Editing a nanobody against a bacterial mRNA interferase

Target, a bacterial mRNA interferase: MRRGEVWTLRDGGYASKARPVVVVQDESVAEFDSVILCLLTSYDSDGMPTRVKISPSGDNGLFKTSYVMADKIISVDKALLGERIGVLDDEDMELVGRSLAMILGLS

Starting nanobody, numbered sequentially rather than by an antibody scheme: DVQLVESGGGLVQPGGSLRLSCAASGRSISDYYMGWFRQAPGKAREFVVAIISDDTTIDAVSLEGRFTISRDNAKNTVYLQINSLRPEDTAVYYCASVHSDEDDVTPAVSSFDYWGQGTLVTVSS

All structures and binding outcomes here are computed predictions, not measurements.

Q: The starting nanobody is the first reference, the design to beat. In its CDR3 loop, Pro107 rests on target Phe63 and Ile85, while Ser110 touches target Lys17 and hydrogen-bonds to the backbone of Ala18. What do the edits Pro107 to Phe and Ser110 to His do?

A: The modelled interaction gets weaker, so the reference stays. Phe107 reaches target Gly58, Gly61 and Phe63 but leaves Ile85, and His110 touches Ala18 without the hydrogen bond. Those losses may outweigh the new packing.

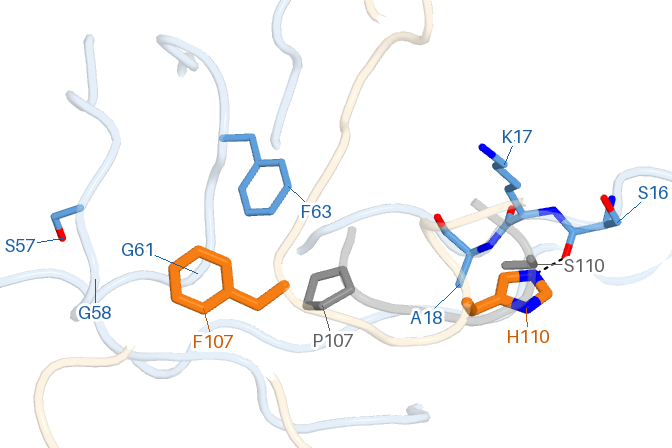
Pro107 to Phe and Ser110 to His near target Lys17, Ala18, Gly61 and Phe63, with old side chains gray, new ones orange and target residues blue. The close-ups each come from a single predicted structure, whose polar contacts are dashed; the discussion ignores those that don't recur across predictions.

Q: In CDR3, Val98 and Ser111 only graze target Lys17, with Ser111 also near Ala18. What follows from Val98 to Ala and Ser111 to Ala?

A: The modelled interaction is much weaker, and the binder cannot be placed reliably. Such slight contacts do not explain the loss, though either residue might support the loop's shape. Neither edit is kept.

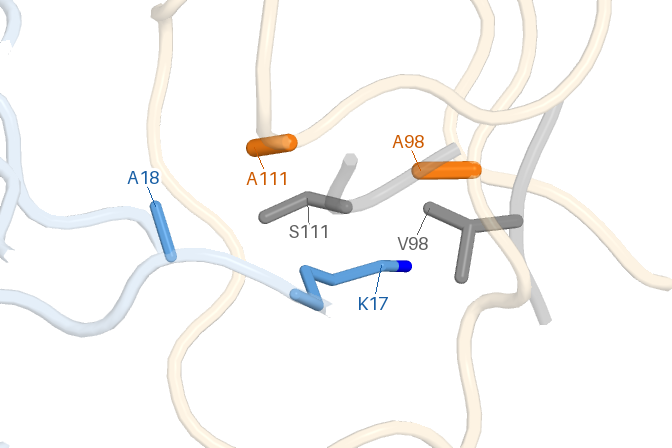
Val98 to Ala and Ser111 to Ala beside target Lys17 and Ala18.

Q: Ile52 in CDR2 lies against target Phe63, and Asp113 in CDR3 forms a salt bridge with target Lys17. How do Ile52 to Glu and Asp113 to Val fare?

A: They greatly weaken the modelled interaction, leave no dependable pose and are dropped. One puts a charge beside a hydrophobic ring and the other removes a lysine's charge partner, so either could be responsible.

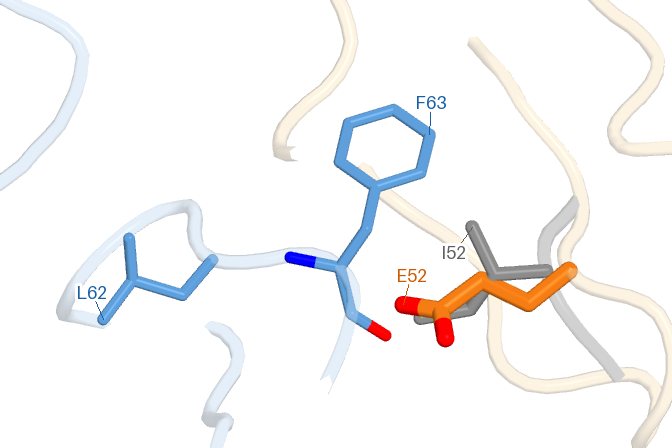
Ile52 to Glu, laid onto the reference pose, near target Leu62 and Phe63.

Q: In CDR3, Asp103 and Asp104 both hydrogen-bond to target Ser42, and they pair with target Lys64 and Arg19 respectively. What happens with Asp103 to Tyr and Asp104 to Thr?

A: The modelled interaction gets far weaker, with no trustworthy placement, and the reference holds. Removing neighboring negative charges from a positive patch is a plausible cause, as is the bulk of tyrosine.

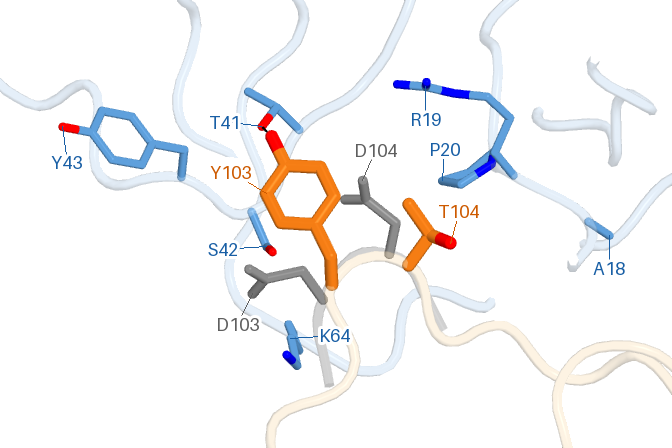
Asp103 to Tyr and Asp104 to Thr near target Arg19, Ser42 and Lys64.

Q: Binder Asp103 bonds to target Ser42 and Lys64, and binder Ser110 meets target Lys17 and Ala18. What about Asp103 to Glu with Ser110 to Met?

A: This step gives a weaker modelled interaction and is set aside. Glu103 keeps the charge but only skims target Ser42, Tyr43 and Lys64. Met110 touches Lys17 without bonding to Ala18. The longer side chains seem less suited to these close polar contacts.

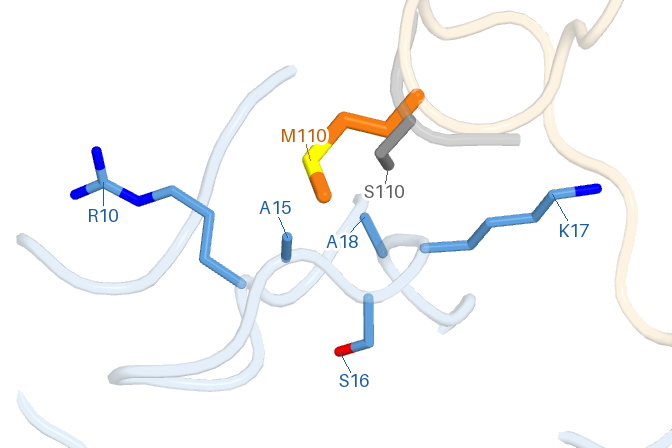
Ser110 to Met beside target Lys17 and Ala18.

Q: In CDR3, Val98 grazes target Lys17, and Ala108 brushes target Thr8 and Ala18. What comes of Val98 to Phe and Ala108 to Ser?

A: The modelled interaction gets stronger, and this design becomes the reference. Phe98 settles against target Phe63, while Ser108 makes little contact. Binder Ile58 also reaches Phe63, and binder Tyr33 reaches target Lys64. Fuller burial of the Phe63 ring may explain the gain, but the edits are not tested apart.

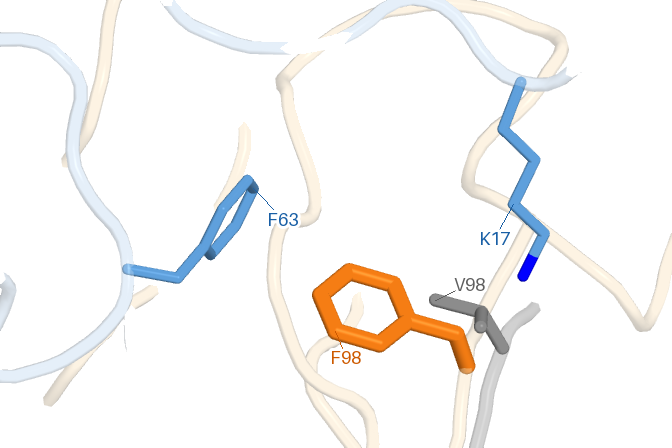
Val98 to Phe near target Lys17 and Phe63.

Q: Binder Asp103 still bonds to target Ser42 and Lys64, and binder Ser111 lightly touches target Lys17 and Ala18. How does the design respond to Asp103 to Phe and Ser111 to Trp?

A: Its modelled interaction becomes much weaker and its pose uncertain, so both edits are discarded. Phenylalanine cannot replace the aspartate's polar bonds, and tryptophan may crowd a site that accommodates serine.

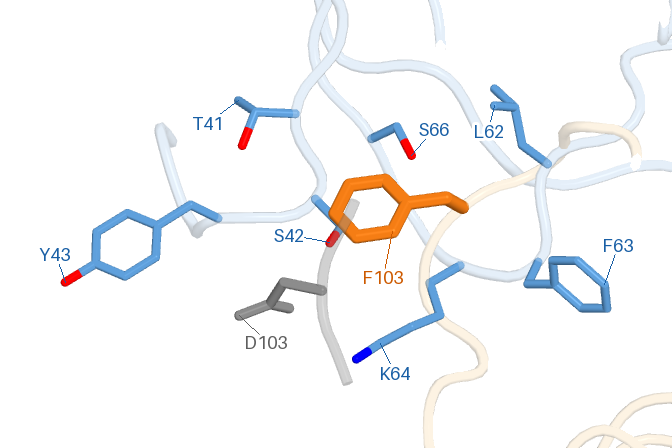
Asp103 to Phe, laid onto the reference pose, near target Ser42 and Lys64.

Q: In CDR3, Ser100 has a backbone hydrogen bond to target Lys64, and Ser110 sits against target Lys17 while bonding to Ala18. What do Ser100 to Asp and Ser110 to Arg bring?

A: They bring a far weaker modelled interaction with no reliable pose, and the reference stands. Arginine may be too large or too positive beside Lys17, though Asp100 could also disturb the loop.

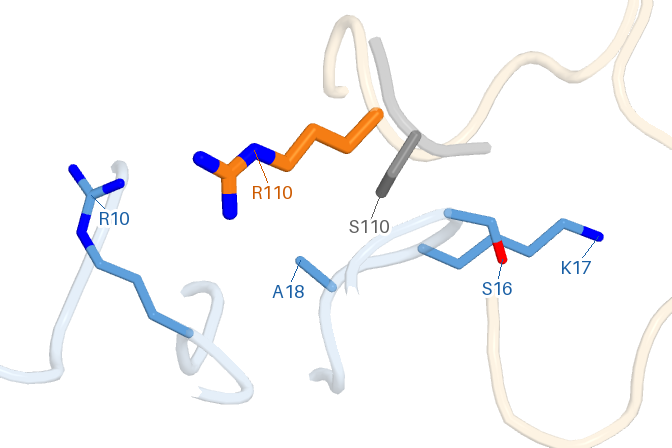
Ser110 to Arg near target Arg10, Lys17 and Ala18.

Q: Binder Asp103 engages target Ser42 and Lys64, and binder Pro107 covers target Phe63 and Ile85. What if Asp103 to Phe is paired with Pro107 to Phe?

A: The modelled interaction weakens sharply, no convincing complex emerges, and the pair is dropped. Both edits have appeared in weaker designs before. Losing polar bonds along with proline's rigidity may unsettle CDR3.

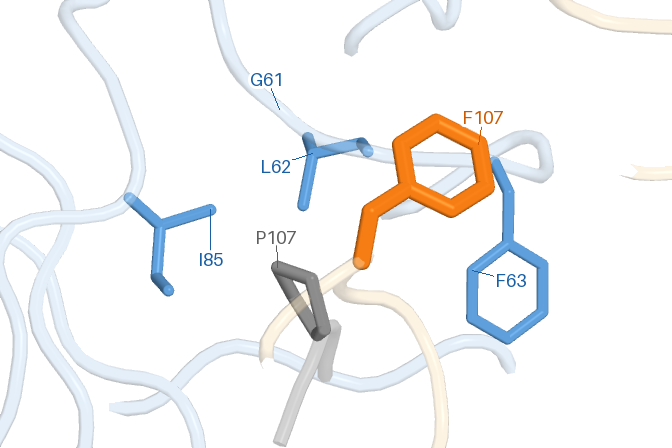
Pro107 to Phe beside target Gly61, Phe63 and Ile85.

Q: Binder Pro107 lies on target Phe63 and Ile85, and binder Ser108 just reaches target Ala18. Where do Pro107 to Asn and Ser108 to Ala lead?

A: They lead to a stronger modelled interaction and a new reference, carrying Phe98, Asn107 and the original Ala108. Asn107 keeps proline's packing partners, adds a backbone-to-backbone hydrogen bond with target Gly61, and bonds to the backbone of Ile85. Ala108 now touches target Glu83, while binder framework residues Phe47 and Val61 reach target Phe63 and Gly58 respectively.

Unlike proline, asparagine can donate hydrogen bonds from both backbone and side chain, which probably suits the exposed target backbone here. The gain comes despite some lost contacts, including the salt bridge from binder Asp103 to target Lys64.

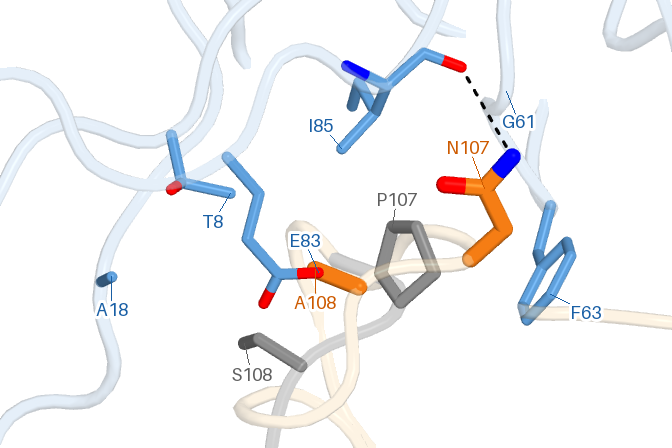
Pro107 to Asn and Ser108 to Ala near target Gly61, Phe63, Glu83 and Ile85.

Q: Asp59 in CDR2 brushes target Gly58, and Thr106 in CDR3 nestles against target strand residues Pro20 and Ile85. What results from Asp59 to Glu and Thr106 to Ile?

A: The result is a much weaker modelled interaction with no settled pose, so neither is kept. Although those strand residues are hydrophobic, threonine's smaller size or its hydroxyl may matter. Glu59 could share the blame.

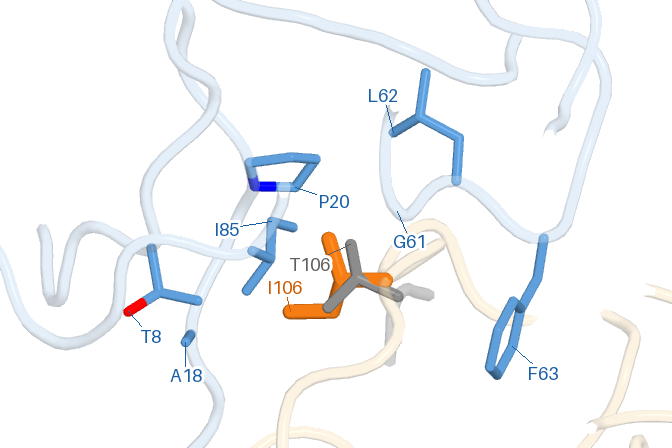
Thr106 to Ile near target Thr8, Pro20 and Ile85.

Q: In CDR3, Phe98 leans on target Phe63, while Glu102 has a salt bridge to target Lys17 and a backbone hydrogen bond to Lys64. How do Phe98 to Val and Glu102 to Asp compare with the reference?

A: The modelled interaction gets stronger, and both edits enter the reference. The restored Val98 gives up Phe63, Asp102 keeps the glutamate's bonds, and binder Ser110 gains hydrogen bonds to target Glu83. The shorter acid may seat the loop better. Its effect is not isolated, but Phe98 is evidently dispensable in this setting.

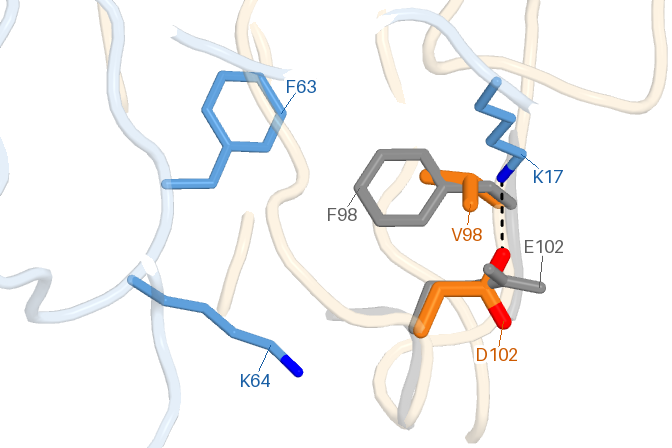
Glu102 to Asp and Phe98 to Val near target Lys17, Phe63 and Lys64.

Q: Tyr33 in CDR1 lies against target Phe63 and Lys64, and binder Asp59 skims target Gly58. What is the effect of Tyr33 to Arg and Asp59 to Glu?

A: The modelled interaction is far weaker, and the reference stays. Arg33 loses Phe63 and hardly meets Lys64, while Glu59 remains peripheral. Binder Asp103 regains its salt bridge, but binder Ser100, Asp102 and Asp104 lose backbone hydrogen bonds. Replacing a ring with a positive charge near Lys64 may dislodge that stretch of CDR3.

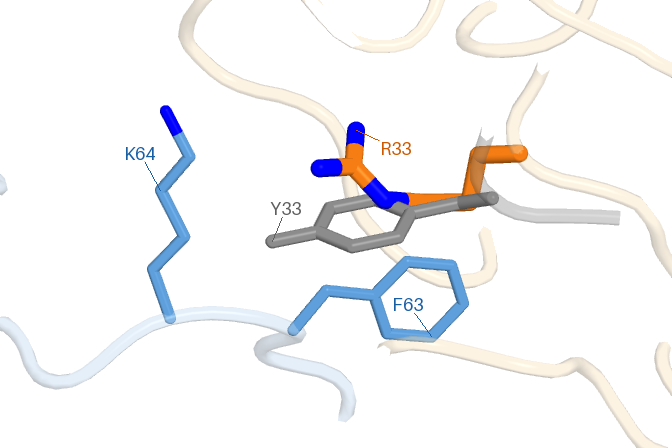
Tyr33 to Arg beside target Phe63 and Lys64.

Q: Binder Tyr33 contacts target Phe63 and Lys64, and Phe112 in CDR3 also meets Phe63. What happens with Tyr33 to Ser and Phe112 to Ile?

A: The modelled interaction gets much weaker, and the edits are rejected. Neither new residue keeps a consistent target contact, and binder Asp104 loses a hydrogen bond to target Ser42. The smaller side chains probably leave Phe63 poorly enclosed.

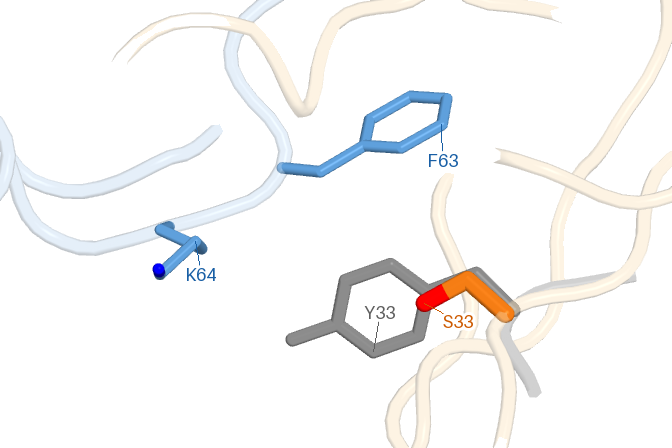
Tyr33 to Ser beside target Phe63 and Lys64.

Q: Binder Thr106 sits on target Pro20 and Ile85, and binder Ser110 hydrogen-bonds to target Glu83. How do Thr106 to Ser and Ser110 to Ala turn out?

A: They leave the modelled interaction far weaker and the placement unreliable, so the reference holds. The lost methyl at 106 may be needed for packing, or the lost hydroxyl at 110 for holding Glu83.

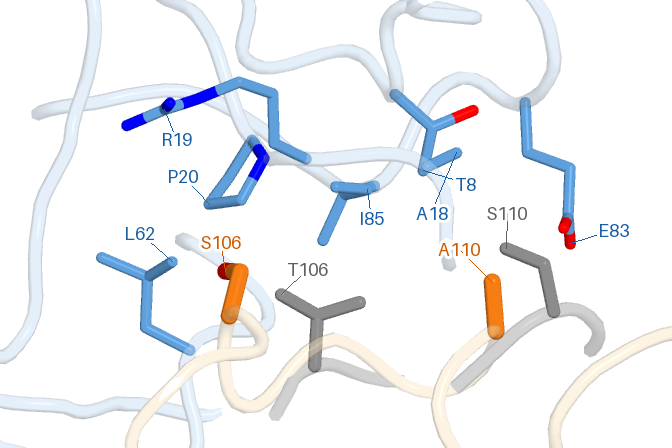
Thr106 to Ser and Ser110 to Ala, laid onto the reference pose, near target Pro20, Glu83 and Ile85.

Q: In CDR3, Asp101 grazes target Lys64, and Thr106 contacts target Pro20 and Ile85. What about Asp101 to Gln with Thr106 to Met?

A: This step greatly weakens the modelled interaction and is not kept. Gln101 still makes little contact. Met106 spreads onto target Thr8, Arg19 and Leu62 as well, but binder Ala108 and Ser110 let go of target Glu83. The longer side chain may win its packing by displacing the residues that follow it.

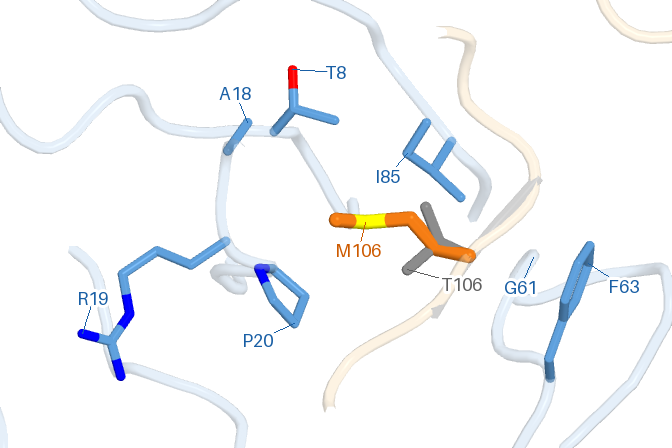
Thr106 to Met among target Thr8, Arg19, Pro20 and Ile85.

Q: Ala50 in CDR2 and Val105 in CDR3 both touch target Phe63, and Val105 also bonds to it backbone to backbone. What do Ala50 to Pro and Val105 to Pro do?

A: They make the modelled interaction much weaker and are dropped. The Phe63 contacts survive and Pro105 adds target Lys64, but binder Asp104 and Ser110 lose some hydrogen bonding to target Ser42 and Glu83 respectively. Proline's restricted backbone may distort the surrounding structure.

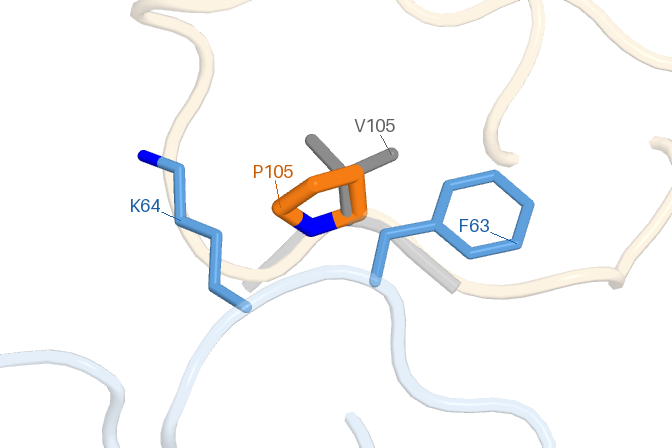
Val105 to Pro beside target Phe63 and Lys64.

Q: Binder Asp59 brushes target Gly58, while binder Asp104 now rests on target Pro20 and hydrogen-bonds to Ser42. What follows from Asp59 to Tyr and Asp104 to Asn?

A: The modelled interaction is essentially unchanged, and the reference is retained. Tyr59 stays at the margin, and Asn104 reproduces the aspartate's contacts. This suggests that shape and hydrogen bonding matter more than charge at 104 in this design.

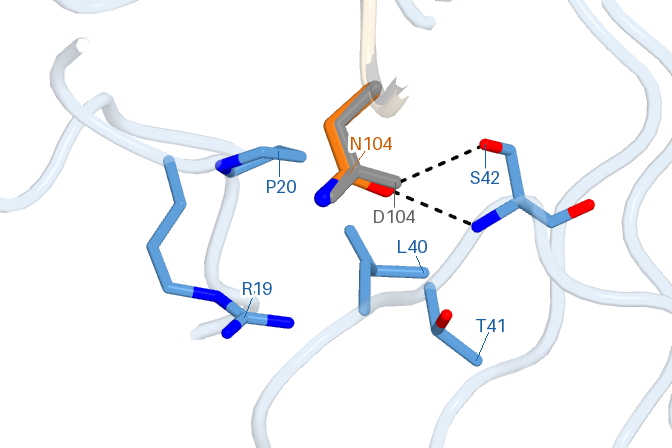
Asp104 to Asn near target Arg19, Pro20 and Ser42.

Q: Binder Ala50 and Val105 both sit against target Phe63, with Val105 bonded to its backbone. How do Ala50 to His and Val105 to Phe fare?

A: The modelled interaction gets far weaker, so neither is adopted. His50 still touches Phe63, and Phe105 keeps the backbone bond while reaching a broad target patch that includes Pro20, Leu40 and Ser42. However, binder Phe47, Ile52 and Ile58 all lose Phe63, suggesting that the added bulk pries apart the cluster around that ring.

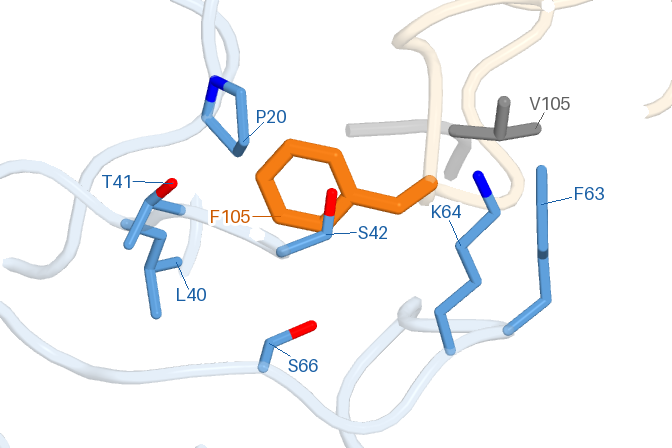
Val105 to Phe among target Pro20, Leu40, Ser42, Phe63 and Lys64.

The best design is the reference set in the twelfth step. It differs from the start only by Glu102 to Asp and Pro107 to Asn, since the edits at 98 and 108 are reversed along the way. Its modelled interaction is much stronger than the starting one, and its interface is predicted with confidence.

Final nanobody: DVQLVESGGGLVQPGGSLRLSCAASGRSISDYYMGWFRQAPGKAREFVVAIISDDTTIDAVSLEGRFTISRDNAKNTVYLQINSLRPEDTAVYYCASVHSDDDDVTNAVSSFDYWGQGTLVTVSS

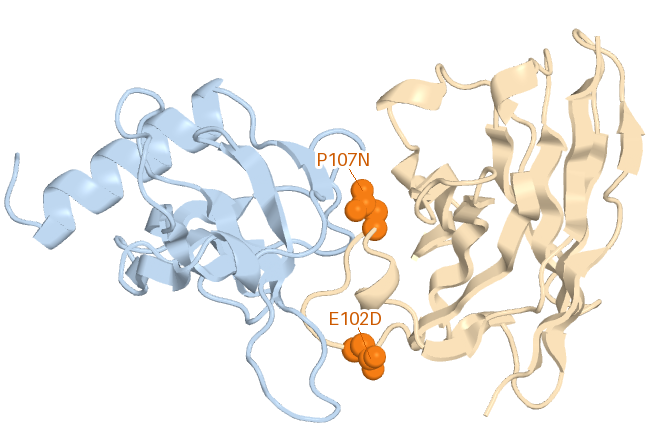
The whole final complex, with the target pale blue, the binder pale orange and the changed side chains, Asp102 and Asn107, as orange spheres.

The predictions favor a binder that encloses target Phe63, using aromatic side chains at binder positions 33, 47 and 112, isoleucines at 52 and 58, and compact residues at 50 and 105. Alongside, they favor short polar side chains in CDR3. Asp102 and Asp113 pair with target Lys17, Asp or Asn at 104 bonds to target Ser42, Asn107 grips the target backbone at Gly61 and Ile85, and Ser110 holds target Glu83. Threonine appears to be the preferred fit at 106, against target Pro20 and Ile85.

They disfavor charges or trimmed rings around target Phe63, proline or bulk at binder positions 50 and 105, and large side chains at 103, 110 and 111. Because every step pairs edits, these preferences for single positions are inferences. Across them, extra contact by one residue tends not to pay when it costs the packing around Phe63 or the hydrogen bonds along CDR3.